# Mutations at an antibody interface with a Bradyrhizobium DUF1127 protein

The target was a DUF1127 domain-containing protein from an unclassified Bradyrhizobium.

Target sequence: MKQRRTKRANSAQIFAFPSSRHCRIVAFIAAEMRKKSSLDEAEGYLIGHLDMEWSRLADLGITDTEIELHCRAFAKAAWQIVFKDHPTWGAA

Starting antibody Fv, numbered sequentially along each chain: VH: EVQLVESGGGLVQPGGSLRLSCAASGYIRSLEYMHWVRQAPGKGLEWVGYNNPNSGVTNYNEKFKGRFTISSDKSKNTAYLQMNSLRAEDTAVYYCSRGTIFYGMAYWGQGTLVTVSS VL: DIQMTQSPSSLSASVGDRVTITCRASQAISQFLAWYQQKPGKAPKLLIYSASFLKTGVPSRFSGSGSGTDFTLTISSLQPEDFATYYCQETYSTTYTFGQGTKVEIK

A model of the two together, with the target as the first chain:
Amino acid sequence: MKQRRTKRANSAQIFAFPSSRHCRIVAFIAAEMRKKSSLDEAEGYLIGHLDMEWSRLADLGITDTEIELHCRAFAKAAWQIVFKDHPTWGAA
Amino acid sequence: EVQLVESGGGLVQPGGSLRLSCAASGYIRSLEYMHWVRQAPGKGLEWVGYNNPNSGVTNYNEKFKGRFTISSDKSKNTAYLQMNSLRAEDTAVYYCSRGTIFYGMAYWGQGTLVTVSS
Amino acid sequence: DIQMTQSPSSLSASVGDRVTITCRASQAISQFLAWYQQKPGKAPKLLIYSASFLKTGVPSRFSGSGSGTDFTLTISSLQPEDFATYYCQETYSTTYTFGQGTKVEIK
Repeated sequence: MKQRRTKRANSAQIFAFPSSRHCRIVAFIAAEMRKKSSLDEAEGYLIGHLDMEWSRLADLGITDTEIELHCRAFAKAAWQIVFKDHPTWGAA
Repeated sequence: EVQLVESGGGLVQPGGSLRLSCAASGYIRSLEYMHWVRQAPGKGLEWVGYNNPNSGVTNYNEKFKGRFTISSDKSKNTAYLQMNSLRAEDTAVYYCSRGTIFYGMAYWGQGTLVTVSS
Repeated sequence: DIQMTQSPSSLSASVGDRVTITCRASQAISQFLAWYQQKPGKAPKLLIYSASFLKTGVPSRFSGSGSGTDFTLTISSLQPEDFATYYCQETYSTTYTFGQGTKVEIK
């Protein structure tokens, strides 16, 4: 991140591209999701993380709309990693 | 178990208004969206918009923006679709549906019919 | 907005046939595509999410493939209960665009 604009959140930077740290966090969350016993537990873990991230970004003054876009991108990236190797969580 | 029940459909004259309700059973998780989807007789599915009941974030199909308003009341576990300035082409079955931001729409109501006719 | 185009618009098939339906996005959507089944007078039912993953309880004769712009739903051996209309939907953007539908009719 270049110069911090304290009143104007860096929402455009967040949505333009993920940083290498962002990619590492996504990969870590995806790895933890894979350790869960079911799809529902994996999703609950992801949503819990994103609830905390939502609070953090809101405290920085980022709008709900911009936070939503960030969380959508994070969730998509995490699930993309989880489903790469087709989880064996139970069939119907 | 999630169940969704739409209500408020009926016959209305062109230019009129209706408010549809979607009562959800069960807890709505963070980053779960309540969607509205419509289907005109003999036609395909058309996405209307969504609301996130936990954040208040709302997005619309541009086609309906200005005439339709989507909202929710978390204390009643209910989503709403306010339709104004109704036209004959708004005649459709209106569904509410629910899903997280990744899965698409895993849960659907039975739909409520809106008929716009003189 | 993303446009979703299904092909064919309708088809006739017999029980036991292999049925293939395609869906094309007007821009790349990665793997974020869902497939739905709808029978007359009923709400749609989610079959497949993320292009290729079956929802719990969906029969294994259904499969999905593709990424980017071109996606396929396949029914390996059509059953009587599979005569329905099928829709694709992009779940990539915030506008959740549906395809126009493909009606699968009994021959």

All structures were computer models, and the effects on binding were predicted from them rather than measured.

## The helical face and the C-terminal loop

Step 1 combined heavy L31→F with light F53→Y and came out ahead of the starting design in the prediction, becoming the parent. Heavy F31, in CDR-H1, met the same target residues as the leucine, L50, W54 and C71, and its larger ring may have filled this hydrophobic patch better. In CDR-L2, light Y53 kept target F83, exchanged H86 for G90 and A91, and hydrogen-bonded to the P87 backbone. Neither mutation could be credited alone.

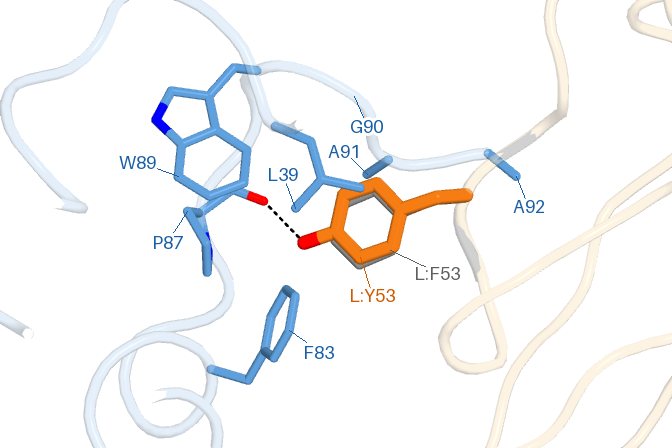
Light F53→Y near target F83, P87, G90 and A91, with the old binder overlaid on the new pose, the old side chain gray, the new one orange and target residues blue. The close-ups each come from a single predicted structure, whose polar contacts are dashed; the text goes by what most predictions agree on, which may be fewer bonds.

In step 2, heavy S30→Y with heavy T100→A was predicted to be severely damaging, and the parent was retained. The tyrosine lay against target D51 and hydrogen-bonded to W54, but gave up the serine's bond to D51. The alanine, lacking a hydroxyl, lost the threonine's bond to target E43. Depriving these carboxylates of polar partners plausibly outweighed the added packing.

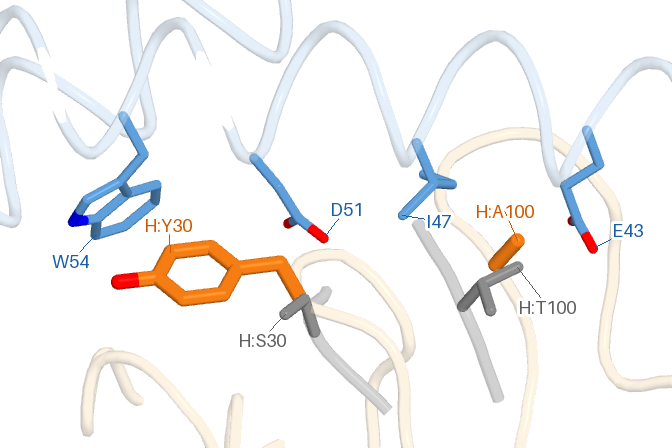
Heavy S30→Y and T100→A with target E43, I47, D51 and W54.

## The tip of CDR-H3

Step 3, heavy F102→L with light L54→W, was computed to be favorable and supplied the next parent. Heavy F102 had rested against target A75, K76 and W79, whereas the leucine reached L39, W79 and F83, a more uniformly hydrophobic group that may have suited its branched shape. Neighboring heavy I101 took over target A75 and K76. Light W54 lost the leucine's contact with target A92 and found no stable replacement in this model, although its contribution was not isolated.

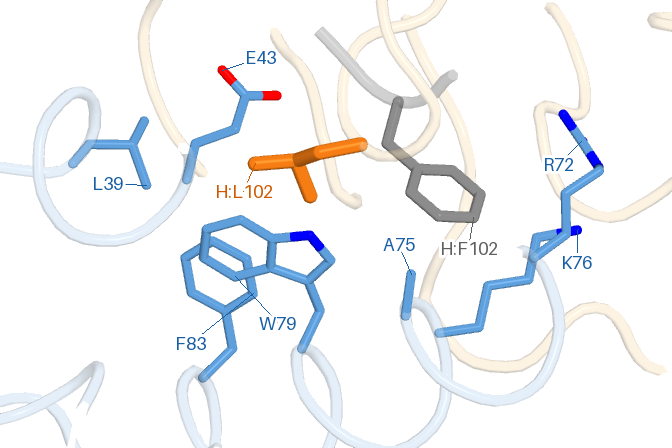
Heavy F102→L among target L39, A75, K76, W79 and F83.

Heavy I101→L, in step 4, was predicted to be tolerated without gain and was not adopted. The isoleucine had touched target R72, A75 and K76, while the leucine kept only R72. The extra reach of the β-branched isomer therefore seemed dispensable.

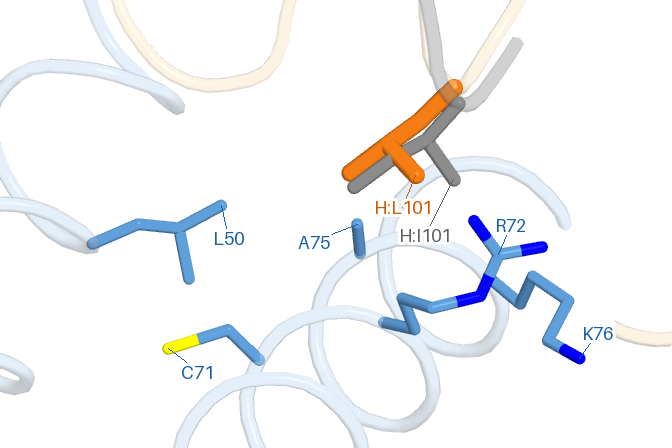
Heavy I101→L beside target R72, A75 and K76.

## The surfaces around target W54, R72 and F83

Step 5 paired heavy F31→R with light T94→V and came out behind the parent in the prediction. The arginine formed a salt bridge with target E68 and lay along I47 and L50, but abandoned W54 and C71. Heavy Y50 also lost a hydrogen bond to target E68. Because light V94 touched target R72 just as the threonine had, placing a charge at the hydrophobic patch seemed the likelier cause. Both mutations were discarded.

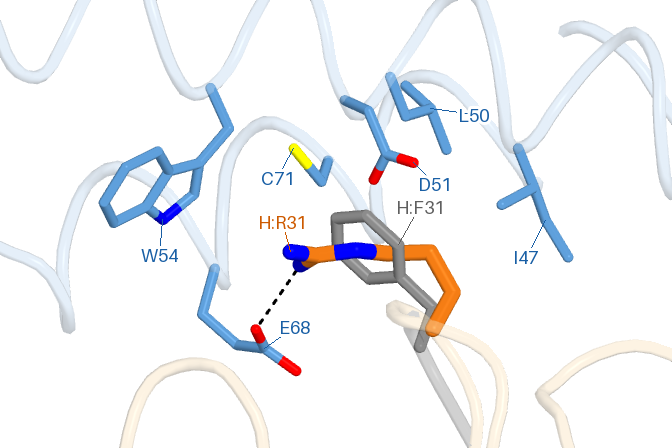
Heavy F31→R with target I47, L50, W54, E68 and C71.

In step 6, light S50→A was level with the parent by the score and was not carried forward. Either small side chain contacted target F83, suggesting that the hydroxyl added little beside this ring.

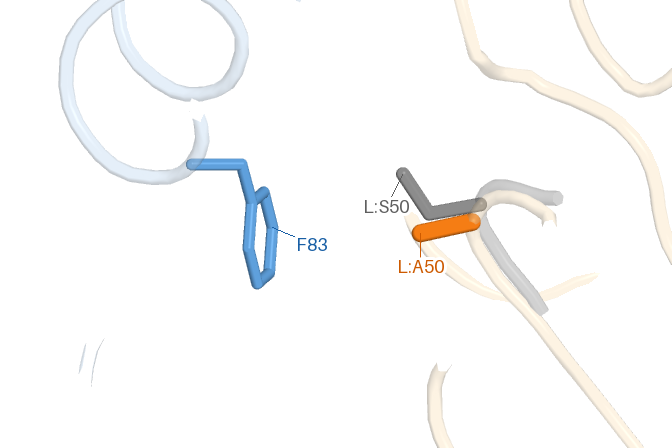
Light S50→A next to target F83.

Heavy F31→S and light Y96→W, in step 7, were computed to be strongly unfavorable together and were dropped. The serine touched target I47 instead of L50, W54 and C71, and the tryptophan only grazed target R72, to which the tyrosine had been hydrogen-bonded. Heavy Y50 and N52 also lost their bonds to target E68. The penalty probably reflected both hydrophobic and polar losses.

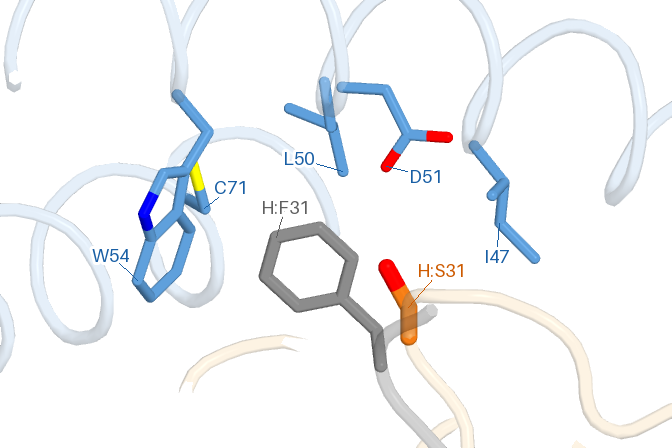
Heavy F31→S with target I47, L50, W54 and C71.

Step 8 introduced heavy Y33→R and light Y53→V and was far inferior by the score, leaving the parent in place. Heavy Y33 had hydrogen-bonded to both target E68 and R72, as a neutral hydroxyl can. The arginine paired with E68 but brought its positive charge close to R72, which was probably repulsive. Light V53 touched target L39 and F83 but lacked the H86 contact and F83 backbone bond that the tyrosine made in this parent.

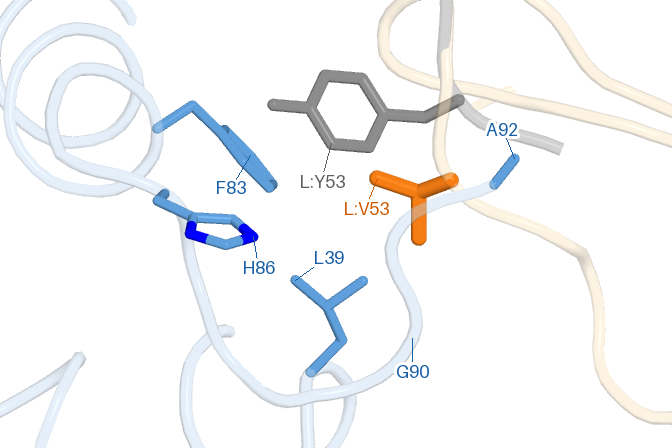
Light Y53→V near target L39, F83 and H86.

## Light-chain contacts with target K76 and F83

Light Y92→N, in step 9, was computed to be neutral and was not kept. This CDR-L3 position hydrogen-bonded to target K76 through the backbone before and after, which may explain why the ring could be removed.

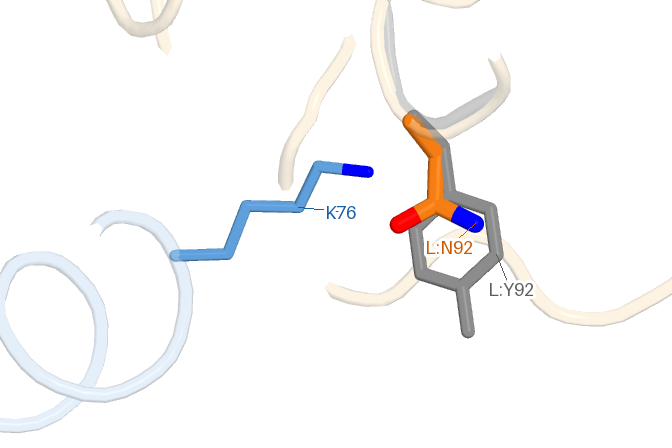
Light Y92→N beside target K76.

Step 10 combined light Y53→F with light Y92→F and came out about even in the prediction, so the parent stood. The backbone bond to target K76 again survived. Light F53 stayed against target F83 but lost the bond to its backbone and the H86 contact. This tolerated reversion hinted, without proof, that heavy F31 had mattered more in step 1.

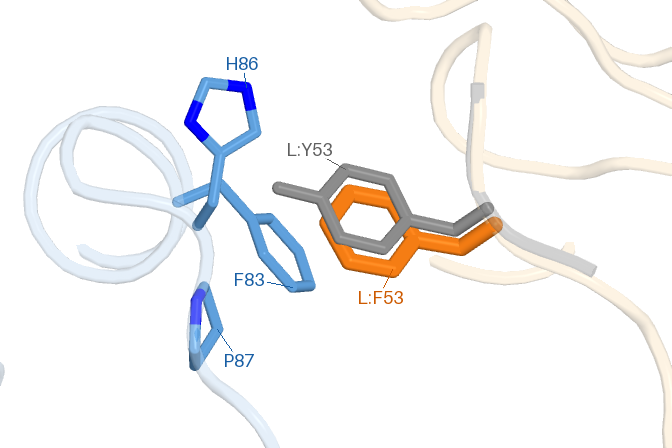
Light Y53→F with target F83, H86 and P87.

## CDR-H3 and the surface around target L39

In step 11, heavy Y103→K was predicted to be advantageous, and the variant became the parent. The tyrosine had leaned on target L39, whereas the lysine formed a salt bridge with neighboring D40. As the only mutation, it accounted for the gain, probably because its long, positively charged side chain complemented this acidic stretch of helix. The gain came despite lost hydrogen bonds elsewhere, including that from heavy Y50 to target E68.

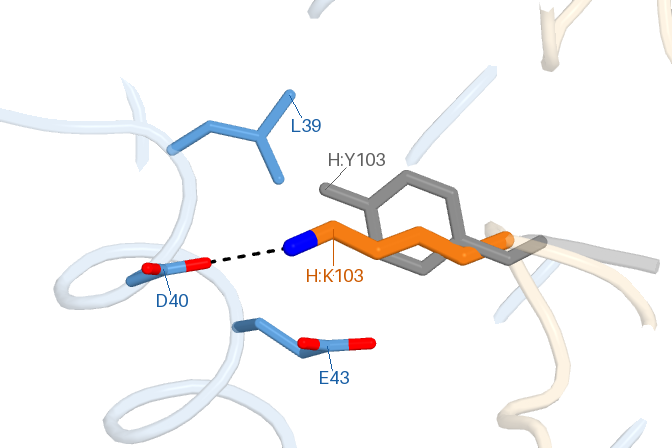
Heavy Y103→K with target L39, D40 and E43.

Step 12, heavy V57→R with heavy L102→Y, fell far behind in the prediction and was set aside. In CDR-H2, the arginine gained a salt bridge with target E68 but lost the valine's contact with D64. The tyrosine hydrogen-bonded to the target R72 backbone and sat against A75, K76 and W79, much as the original phenylalanine had. Leaving target L39 and F83 may have cost more than the new polar contacts returned.

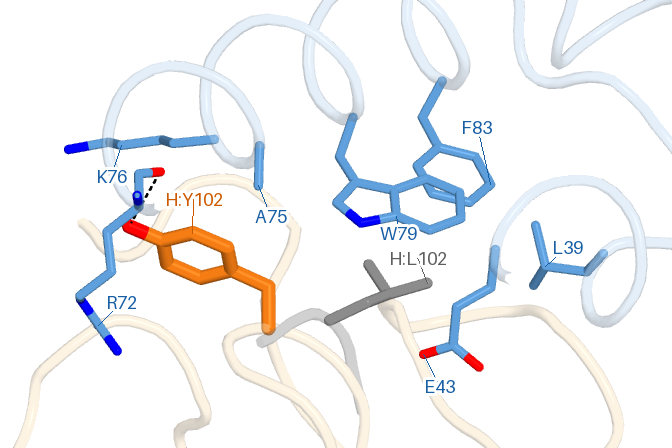
Heavy L102→Y among target L39, R72, A75, K76, W79 and F83.

Heavy K103→H with light Y96→D, in step 13, was inferior by the score and was not retained. Histidine, shorter and mostly uncharged, lost the salt bridge to target D40 and merely brushed L39 and E43. The aspartate made no lasting contact with target R72 despite its opposite charge, perhaps because it lacked the tyrosine's reach.

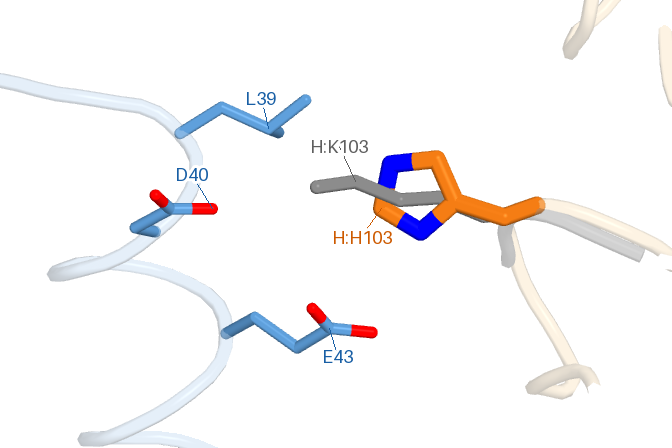
Heavy K103→H near target L39, D40 and E43.

## Contacts with target D51, R72 and W79

Step 14 joined heavy S30→N to heavy L102→Y and was predicted to be highly damaging, so neither was kept. The asparagine preserved the hydrogen bond to target D51, but the tyrosine held only W79 of the leucine's target partners. The repeated loss of L39 and F83 suggested a poor fit for tyrosine, although it was never tested alone.

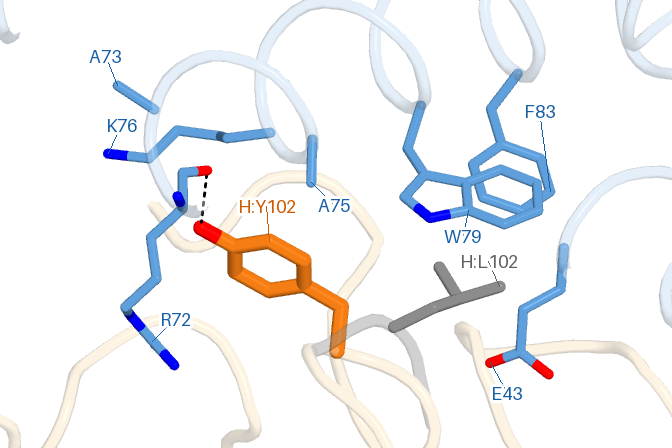
Heavy L102→Y with target A75, K76, W79 and F83.

In step 15, heavy S30→T with light Y96→M was computed to be unfavorable, and the parent remained. The threonine maintained the bond to target D51, whereas the methionine lost the tyrosine's hydrogen bond and most of its packing with target R72. That loss offered the more plausible explanation.

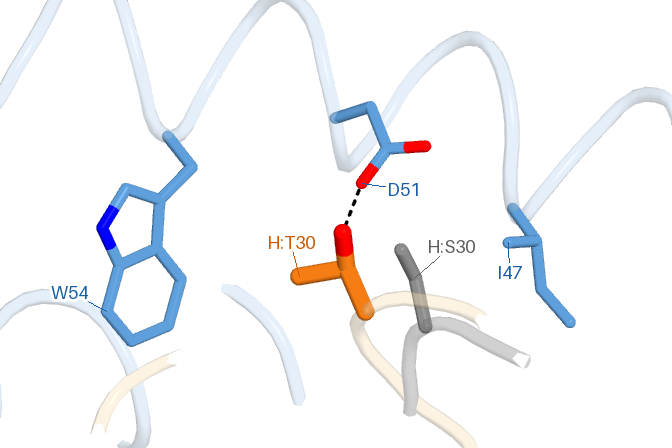
Heavy S30→T beside target I47, D51 and W54.

## The interface as a whole

The best design arose in step 11 and carried heavy L31→F, F102→L and Y103→K with light F53→Y and L54→W. It came out far ahead of the start in the prediction. Its interface was modelled with confidence, and light W54 now lay against target A91 and A92.

Final sequence: VH: EVQLVESGGGLVQPGGSLRLSCAASGYIRSFEYMHWVRQAPGKGLEWVGYNNPNSGVTNYNEKFKGRFTISSDKSKNTAYLQMNSLRAEDTAVYYCSRGTILKGMAYWGQGTLVTVSS VL: DIQMTQSPSSLSASVGDRVTITCRASQAISQFLAWYQQKPGKAPKLLIYSASYWKTGVPSRFSGSGSGTDFTLTISSLQPEDFATYYCQETYSTTYTFGQGTKVEIK

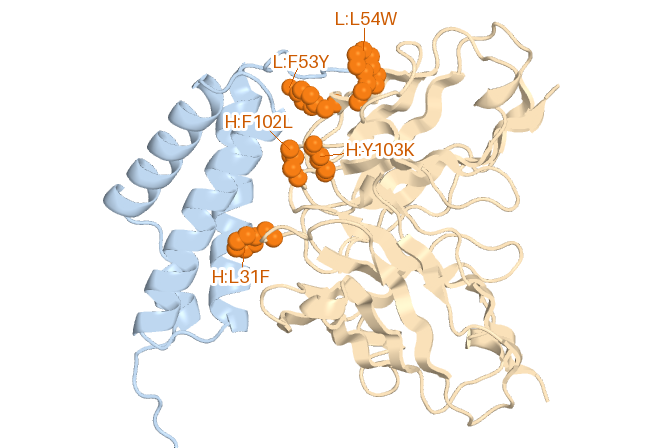
The whole final complex, with the target pale blue, the binder pale orange and side chains that differ from the start as orange spheres.

The predictions favored hydrophobic side chains matched to each patch: phenylalanine at heavy 31 against target L50, W54 and C71, and leucine rather than an aromatic ring at heavy 102 against target L39, W79 and F83. They also favored lysine at heavy 103 beside target D40, the only gain traced to a single mutation. The better designs kept neutral hydrogen-bonding residues opposite other target charges: heavy S30 at D51, heavy T100 at E43, heavy Y33 at E68 and R72, and light Y96 at R72.

Heavy 101 and light 50 and 53 tolerated conservative changes, and light 92 accepted both polar and aromatic replacements. The predictions disfavored designs with a small polar or charged residue at heavy 31, a positive charge beside target R72, or any tested replacement of light Y96, although each came with a second mutation. New salt bridges to target E68 never rescued a design that had given up established packing.